The target is a MerR family transcriptional regulator from Bacilli, possibly a single domain of it: MSKYTTGEIAKLCNVSIRTVQFYDSKKILMPTEVTQGGRRMYSEEDSKKLQLICLLKSLGLKLKDIKDILDSNYANSTLQLILSEQSRV

The starting binder is a nanobody of 117 residues: QVQLVESGGGLVQAGDSLRLSCAASGRTDSIFFMGWFRQAPGKERERVASIIIVVGYIDYADSVKGRFTISRDNAKRTLYLQMNTLKPEDTAVYYCAAVSFYATMYWGQGTQVTVSS

The predicted pose of the binder on its target:
């Protein structure tokens, strides 16, 4: 499973590094792990979540509501299934 | 691989009602957001009403609260917009939209609603 630094996930999802840092500070999208050296690392699931955040913001949803959607058990289970299907090839 | 088809638009008079339908087909099992958007000539597209399917959150633009009702028939995979007490300012092309957990957004081709005074 690929892991991304803050800069890498920002580039992958076409957002600024400041945007990713902001979402971390607001507990909307936090890194999957922080390395021993303090580096934030994001998973493939996190990259999908960031893409969803951007889409839902473009539709006018508030960040509070977006966080509630992404924290739901249904969202987490469904993203895990989608990612496992994409990795089977 | 989700198709959205709107219907129910038309020409009506102020005070009339219309019900819009959006039939969803294809791989709809990952759709978690559906909504109605509208675009009047010379204006930006705006969200009118939306539903977060899993949690059931419904949101309306202030201009339509109390007049419009969004609903969904899960068995038919159809989204509805009941529009009551229509005003000339509601005149627009109305679009159905959906968002999947694959981070894909789908749009219908739109249906025209025209409200004459």
């Amino acid at each position: 499973m690929s892991k991304y630094t803050t800069g890498e996930i920002a580039k992958l999802c076409n957002v600024s590094i400041r945007t990713v840092q902001f979402y971390d500070s607001k507990k909307i999208l936090m890194p999957t792990e922080v390395t021993q050296g303090g580096r934030r690392m994001y998973s493939e699931e996190d990259s999908k979540k960031l893409q969803l955040i951007c889409l839902l913001k473009s539709l006018g949803l508030k960040l509070k509501d977006i966080k509630d959607i992404l924290d739901s058990n249904y969202a987490n289970s469904t993203l895990q299934l989608i990612l496992s299907e994409q990795s089977r090839v | 691989q989700v198709q959205l088809v709107e219907s129910g638009g038309g020409l009506v008079q102020a005070g009339d009602s219309l019900r819009l339908s959006c039939a969803a087909s294809g791989r709809t099992d990952s759709i978690f957001f559906m909504g109605w958007f509208r675009q009047a000539p010379g204006k930006e597209r705006e969200r009118v009403a939306s539903i977060i399917i899993v949690v059931g959150y419904i949101d309306y633009a202030d201009s339509v609260k109390g007049r419009f009702t969004i609903s969904r028939d899960n068995a038919k995979r159809t989204l509805y917009l009941q529009m009551n007490t229509l005003k000339p300012e509601d005149t627009a092309v109305y679009y159905c939209a959906a968002v999947s957990f694959y981070a894909t957004m789908y749009w219908g081709q739109g249906t025209q609603v025209t409200v004459s005074s």

The site is mostly helical, with a hydrophobic surface that includes target L52, L55, L56, L59, L61 and I69. The nanobody covers it with its three CDR loops and part of its framework, while CDR3 also reaches the target stretch from Y74 to E85.

Each mutant makes one swap in the reference, meaning the best binder so far. All structures and binding effects here are computed estimates that only experiments could confirm.

## Mutant 1: A103V

Status of A103V: predicted affinity diminished versus the reference. In CDR3, A103 rests against target Q51 and L52. The larger valine meets target L55 instead, and L55 trades its contact with binder M105 for one with binder V99. The extra bulk seems to disturb the neighboring packing, and the starting design stays the reference.

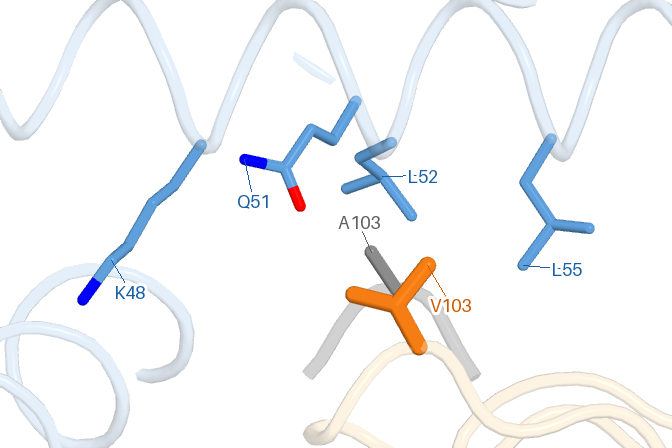
A103V beside target K48, Q51, L52 and L55, with the old side chain gray, the new one orange and target residues blue. Only one of the repeated predictions is pictured each time, with dashes for its possible hydrogen bonds; the text goes by what most predictions agree on, which may be fewer bonds.

## Mutant 2: F33M

F33M is predicted to be strongly affinity-reducing. The CDR1 phenylalanine lies against target L56, L59 and L61, whereas the mutant has no reliable placement on the target. Methionine is also hydrophobic, so this leucine patch probably needs the broad, rigid shape of the ring.

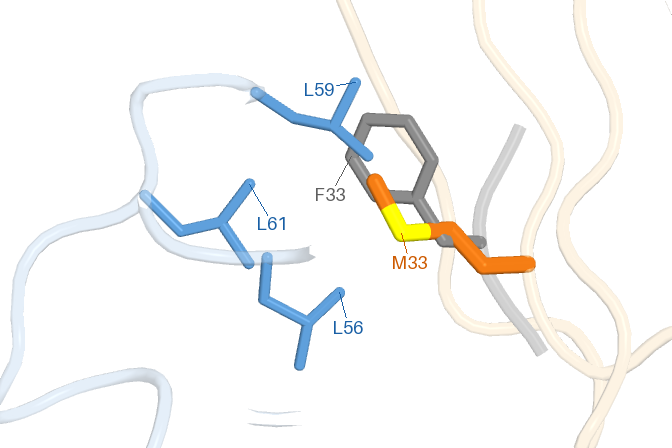
F33M with target L56, L59 and L61.

## Mutant 3: Y57W

Y57W in the binder is expected to lower affinity for the target. Y57, in CDR2, only grazes target D65 and D68, and with tryptophan the binding geometry becomes uncertain. A larger, mostly nonpolar ring may be a poor partner for these acidic residues.

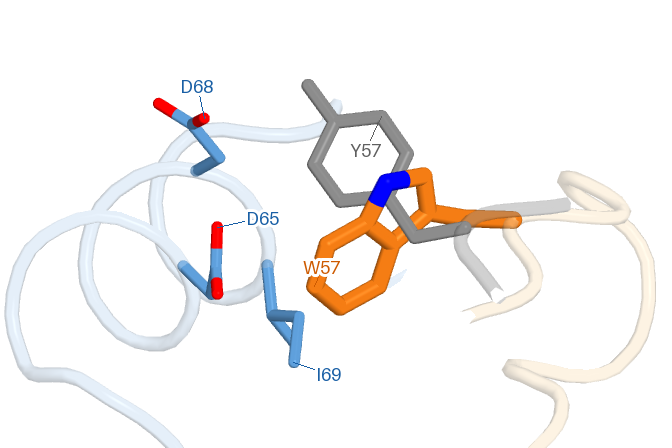
Y57W with target D65, D68 and I69.

## Mutant 4: S100I

The modelled effect of S100I is a large impairment. The CDR3 serine makes only glancing contact with target L52, yet isoleucine leaves no dependable bound structure. So small a contact does not explain the loss; the loop may lack room for a branched side chain.

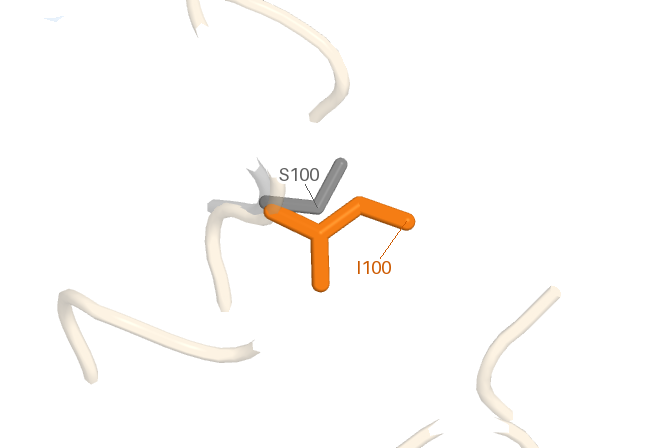
S100I, with the mutant overlaid on the pose of the reference.

## Mutant 5: M105L

M105L is predicted to make a tighter binder than the reference. This CDR3 position sits against target L55 and L59 both before and after, while binder A103 loses touch with target Q51. Leucine is less flexible than methionine and may fit the same hydrophobic surface at a lower cost in lost motion. The mutant becomes the reference.

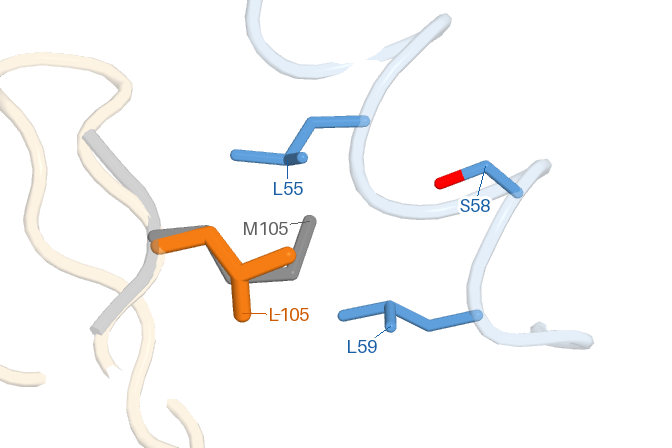
M105L with target L55, S58 and L59.

## Mutant 6: T104Y

With T104Y, predicted affinity falls below that of the reference. Threonine and tyrosine alike merely brush target L55 from CDR3, so the ring adds little. Elsewhere, binder F101 gains contact with target I82, but binder D29 loses its backbone hydrogen bond to target Y74, which may account for the decline.

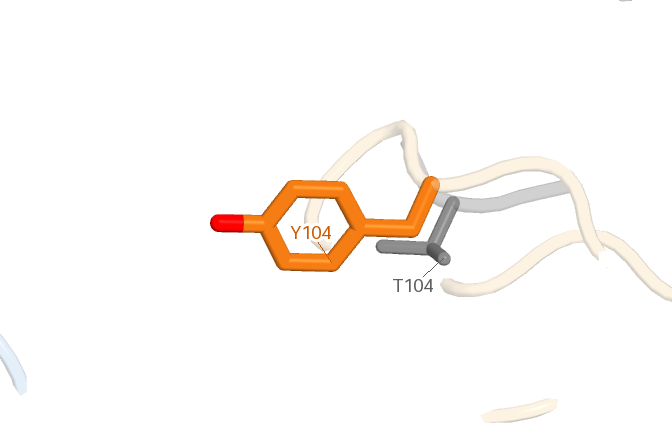
T104Y in close-up, with no target residue near enough to draw.

## Mutant 7: A103V

A103V, now made alongside L105, is predicted to be affinity-enhancing. Alanine touches only target L52 in this reference; valine keeps that contact and adds target Q51. The same swap is unfavorable beside M105, which suggests that leucine lets the valine settle differently. A swap can therefore merit a second test once a neighbor changes. The reference is now M105L+A103V.

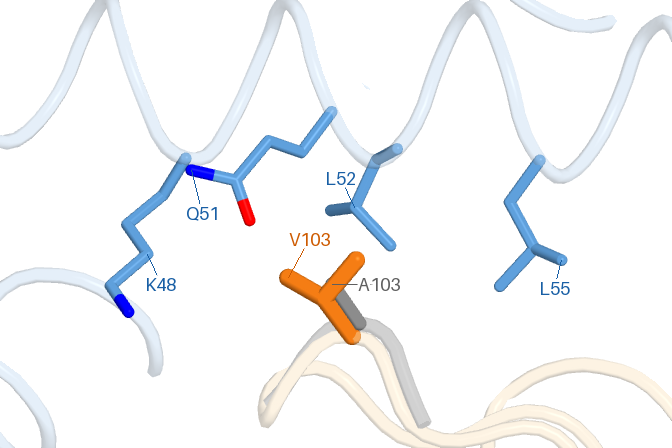
A103V with target K48, Q51, L52 and L55.

## Mutant 8: V54E

V54E is expected to leave affinity roughly intact. The CDR2 valine contacts target I69 and Y74, and glutamate keeps only Y74. Binder D29 and Y57 lose their hydrogen bonds to target Y74 and D68, while binder F33 and V99 gain packing against target L56 and L55, respectively. These changes may cancel out, and the reference keeps V54.

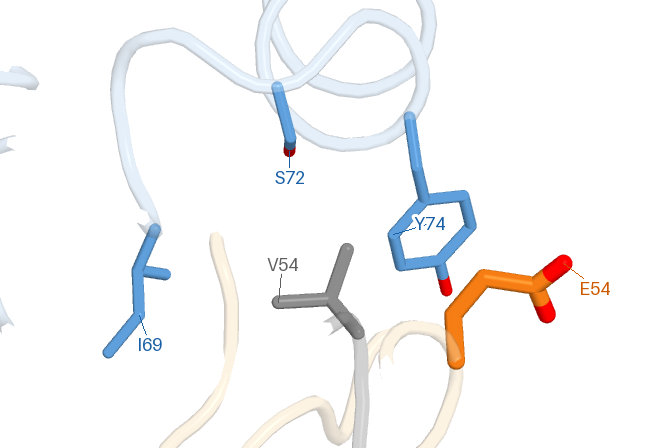
V54E with target I69, S72 and Y74.

## Mutant 9: Y102G

For Y102G, the prediction is a severe impairment. The CDR3 tyrosine leans on target I82 and hydrogen-bonds to target E85, whereas glycine offers only a bond between its backbone and that of I82. The nanobody shifts, with its F32 leaving target L56 and I69 for I82. The tyrosine side chain thus appears to help hold the whole binder in register.

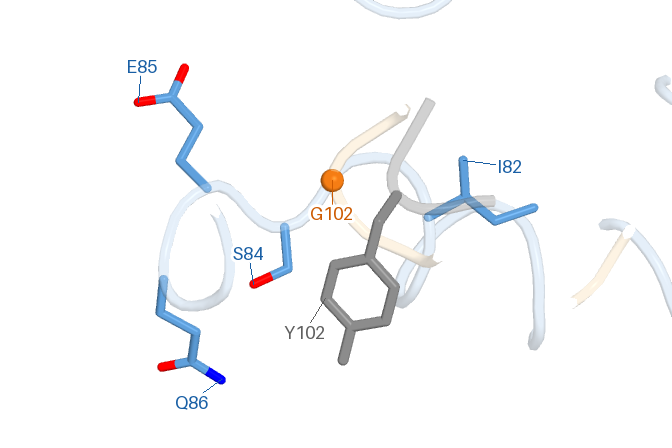
Y102G with target I82, S84, E85 and Q86.

## Mutant 10: Y102M

Y102M is predicted to give a looser binder than the reference. Methionine preserves the packing against target I82 but loses the hydrogen bond to target E85. The penalty is milder than with glycine, suggesting that both the bulk and the hydroxyl of tyrosine contribute.

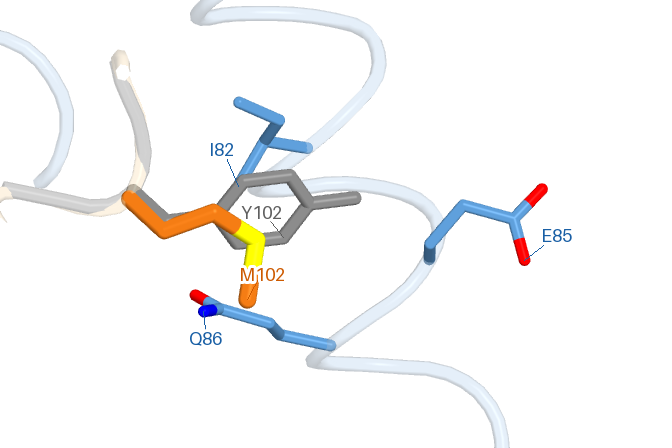
Y102M with target I82, E85 and Q86.

## Mutant 11: R27D

Status of R27D: computed affinity lower than that of the reference. R27, in CDR1, lies just within reach of target E85. Aspartate makes no lasting target contact, although binder V99 picks up target L55. Placing a negative charge in the vicinity of the glutamate may introduce repulsion.

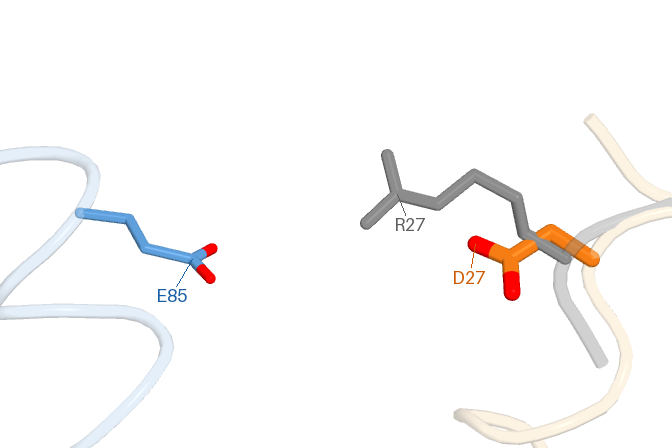
R27D with target E85.

## Mutant 12: R27M

R27M is predicted to be about affinity-neutral. Like aspartate, methionine gives up the faint contact with target E85, but it carries no charge. This suggests that arginine contributes little here and that aspartate's penalty comes from its negative charge. The reference keeps R27.

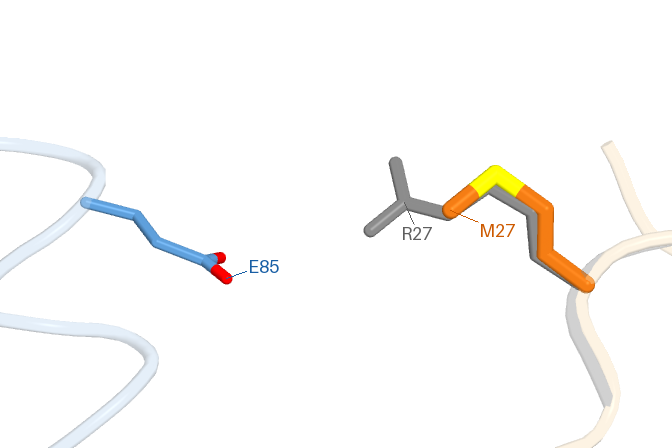
R27M with target E85.

## Mutant 13: S100M

S100M is expected to lower affinity sharply. Serine hardly reaches target L52, and with methionine the binder cannot be placed with any certainty. A flexible side chain fares as poorly as isoleucine, so branching alone is unlikely to be the problem. Size or the missing hydroxyl could be.

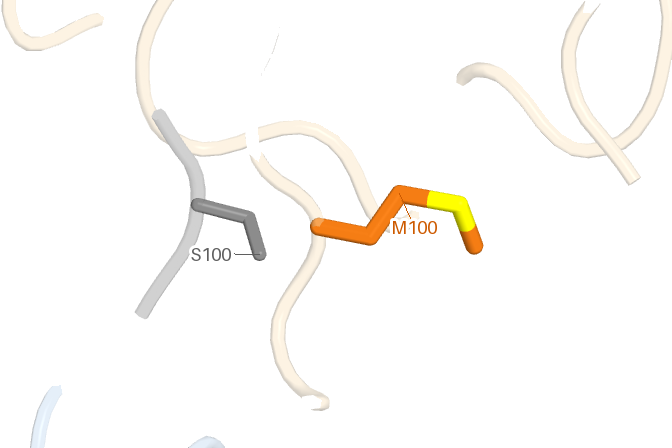
S100M in close-up, with no target residue near enough to draw.

## Mutant 14: F101Y

The computed effect of F101Y is a large impairment. F101, in CDR3, nestles among target Y74, A75, T78 and L79. Tyrosine leaves them for target L81, while binder Y57 loses target D68 and binder V99 loses target L56. The added hydroxyl is probably hard to accommodate where the plain ring fits.

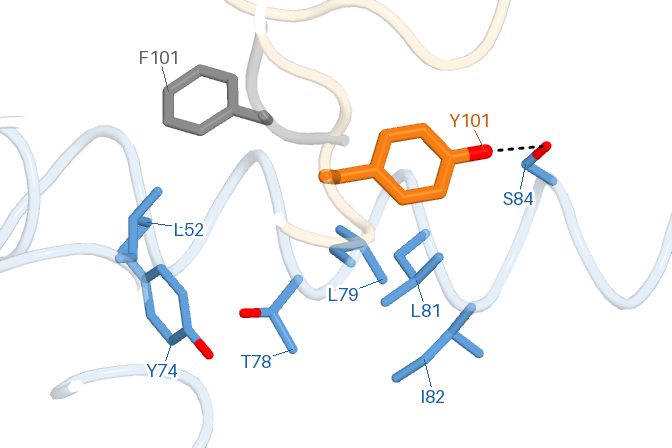
F101Y with nearby target residues, including Y74, T78, L79 and L81.

## Mutant 15: S100G

S100G is predicted to make a much looser binder. Glycine loses serine's slight touch on target L52, and contacts rearrange widely: binder F101 gains target L81 and E85, while binder R47 and Y57 lose hydrogen bonds to target G60 and D68. Since both larger and smaller residues do badly, serine probably supports the shape of CDR3.

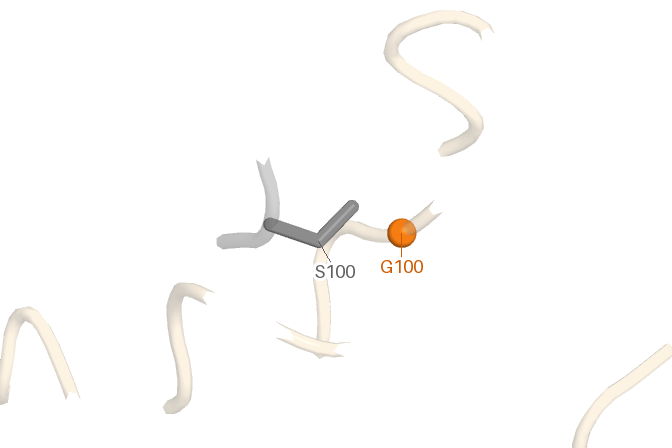
S100G in close-up, with no target residue near enough to draw.

## Mutant 16: L105F

With L105F, predicted affinity drops far below that of the reference. Leucine fits against target L55 and L59, but phenylalanine yields no trustworthy binding mode. Methionine, leucine and phenylalanine are all hydrophobic, so shape likely separates them, with the ring too bulky for this spot.

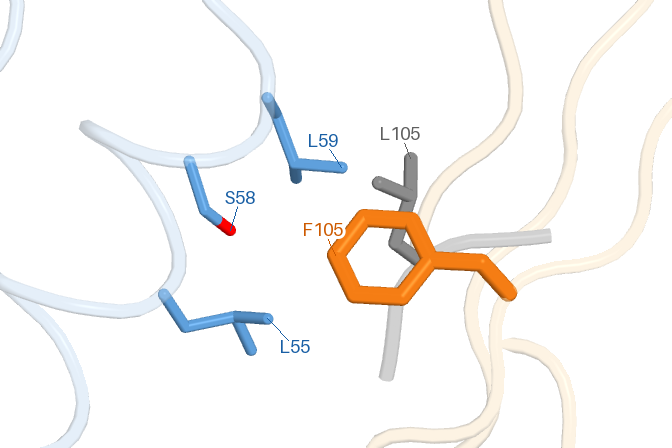
L105F with target L55, S58 and L59.

## Mutant 17: Y57K

Y57K is computed to be affinity-enhancing. In the current reference, Y57 lies against target D65 and D68 and hydrogen-bonds to D68. Lysine gives up D68 but stays against D65 and forms a salt bridge with it. A positive charge seems to suit this acidic patch better than the ring of either tyrosine or tryptophan. The reference becomes M105L+A103V+Y57K.

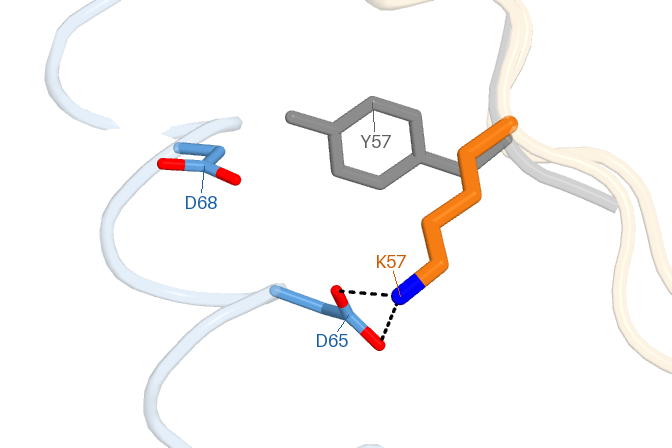
Y57K with target D65 and D68.

## Mutant 18: V99W

V99W is expected to reduce affinity greatly. The CDR3 valine touches target L56 within the leucine-rich surface, and the tryptophan mutant has no well-defined position on the target. Its large indole ring probably crowds an area that is already filled.

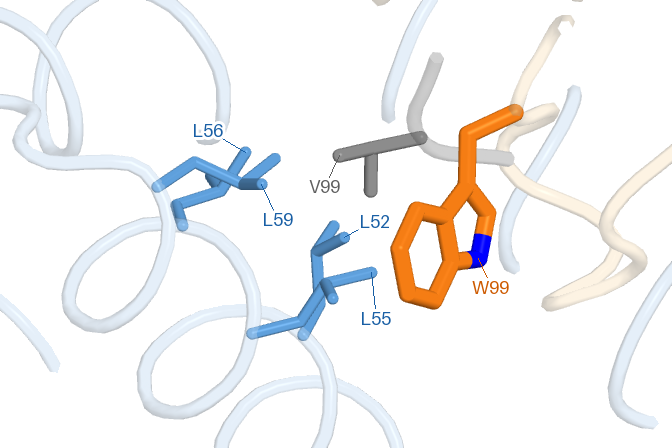
V99W with target L52, L55, L56 and L59.

## Mutant 19: F101Y

F101Y, this time alongside K57, is a predicted impairment. Tyrosine retains phenylalanine's contacts with target A75, T78 and L79 but exchanges target Y74 for I82. Binder R27 also gains a salt bridge to target E85. Keeping more of the original packing may explain why the loss is smaller than before, but phenylalanine is favored in both settings.

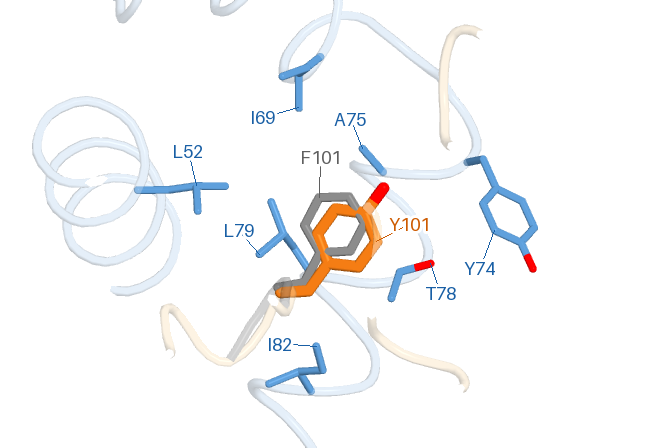
F101Y with nearby target residues, including Y74, A75, T78, L79 and I82.

## The resulting design

The best design overall is Y57K+A103V+M105L. Its interface is modelled with confidence, and it is predicted to bind far better than the starting nanobody.

Its sequence is: QVQLVESGGGLVQAGDSLRLSCAASGRTDSIFFMGWFRQAPGKERERVASIIIVVGKIDYADSVKGRFTISRDNAKRTLYLQMNTLKPEDTAVYYCAAVSFYVTLYWGQGTQVTVSS

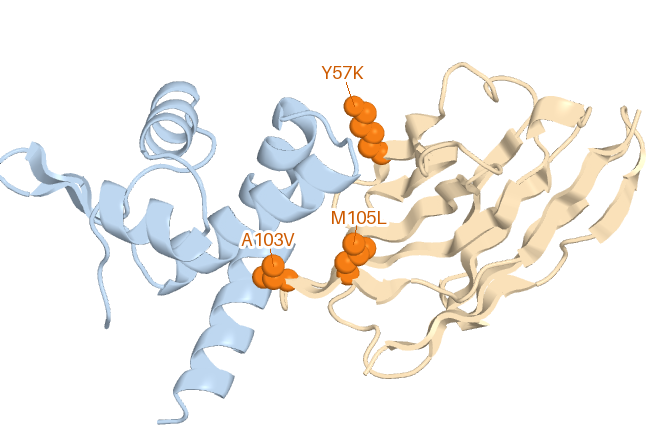
The whole final complex, with the target pale blue, the binder pale orange and the side chains from Y57K+A103V+M105L as orange spheres.

## What this target wants

The predictions favor closely fitted hydrophobic side chains over the target's leucine-rich surface. Binder F32 and F33 supply aromatic rings, and framework F37 and W107 meet target L59. In CDR3, moderate aliphatic residues do best: valine at 99, leucine at 105 and, once that leucine is present, valine at 103. Along the target stretch from Y74 to E85, the preferred binder residues are phenylalanine at 101 and tyrosine at 102, which combines packing with a hydrogen bond.

Near target D65, the predictions favor lysine at binder position 57. Binder position 54 tolerates glutamate and position 27 tolerates methionine, though neither swap brings a gain.

The models argue against a negative charge at binder position 27, larger rings at 57, 99, 104 or 105, a hydroxyl on F101, and removal of the rings at 33 or 102. They also favor leaving binder S100 alone: it scarcely contacts the target, yet every replacement tried carries a large predicted cost.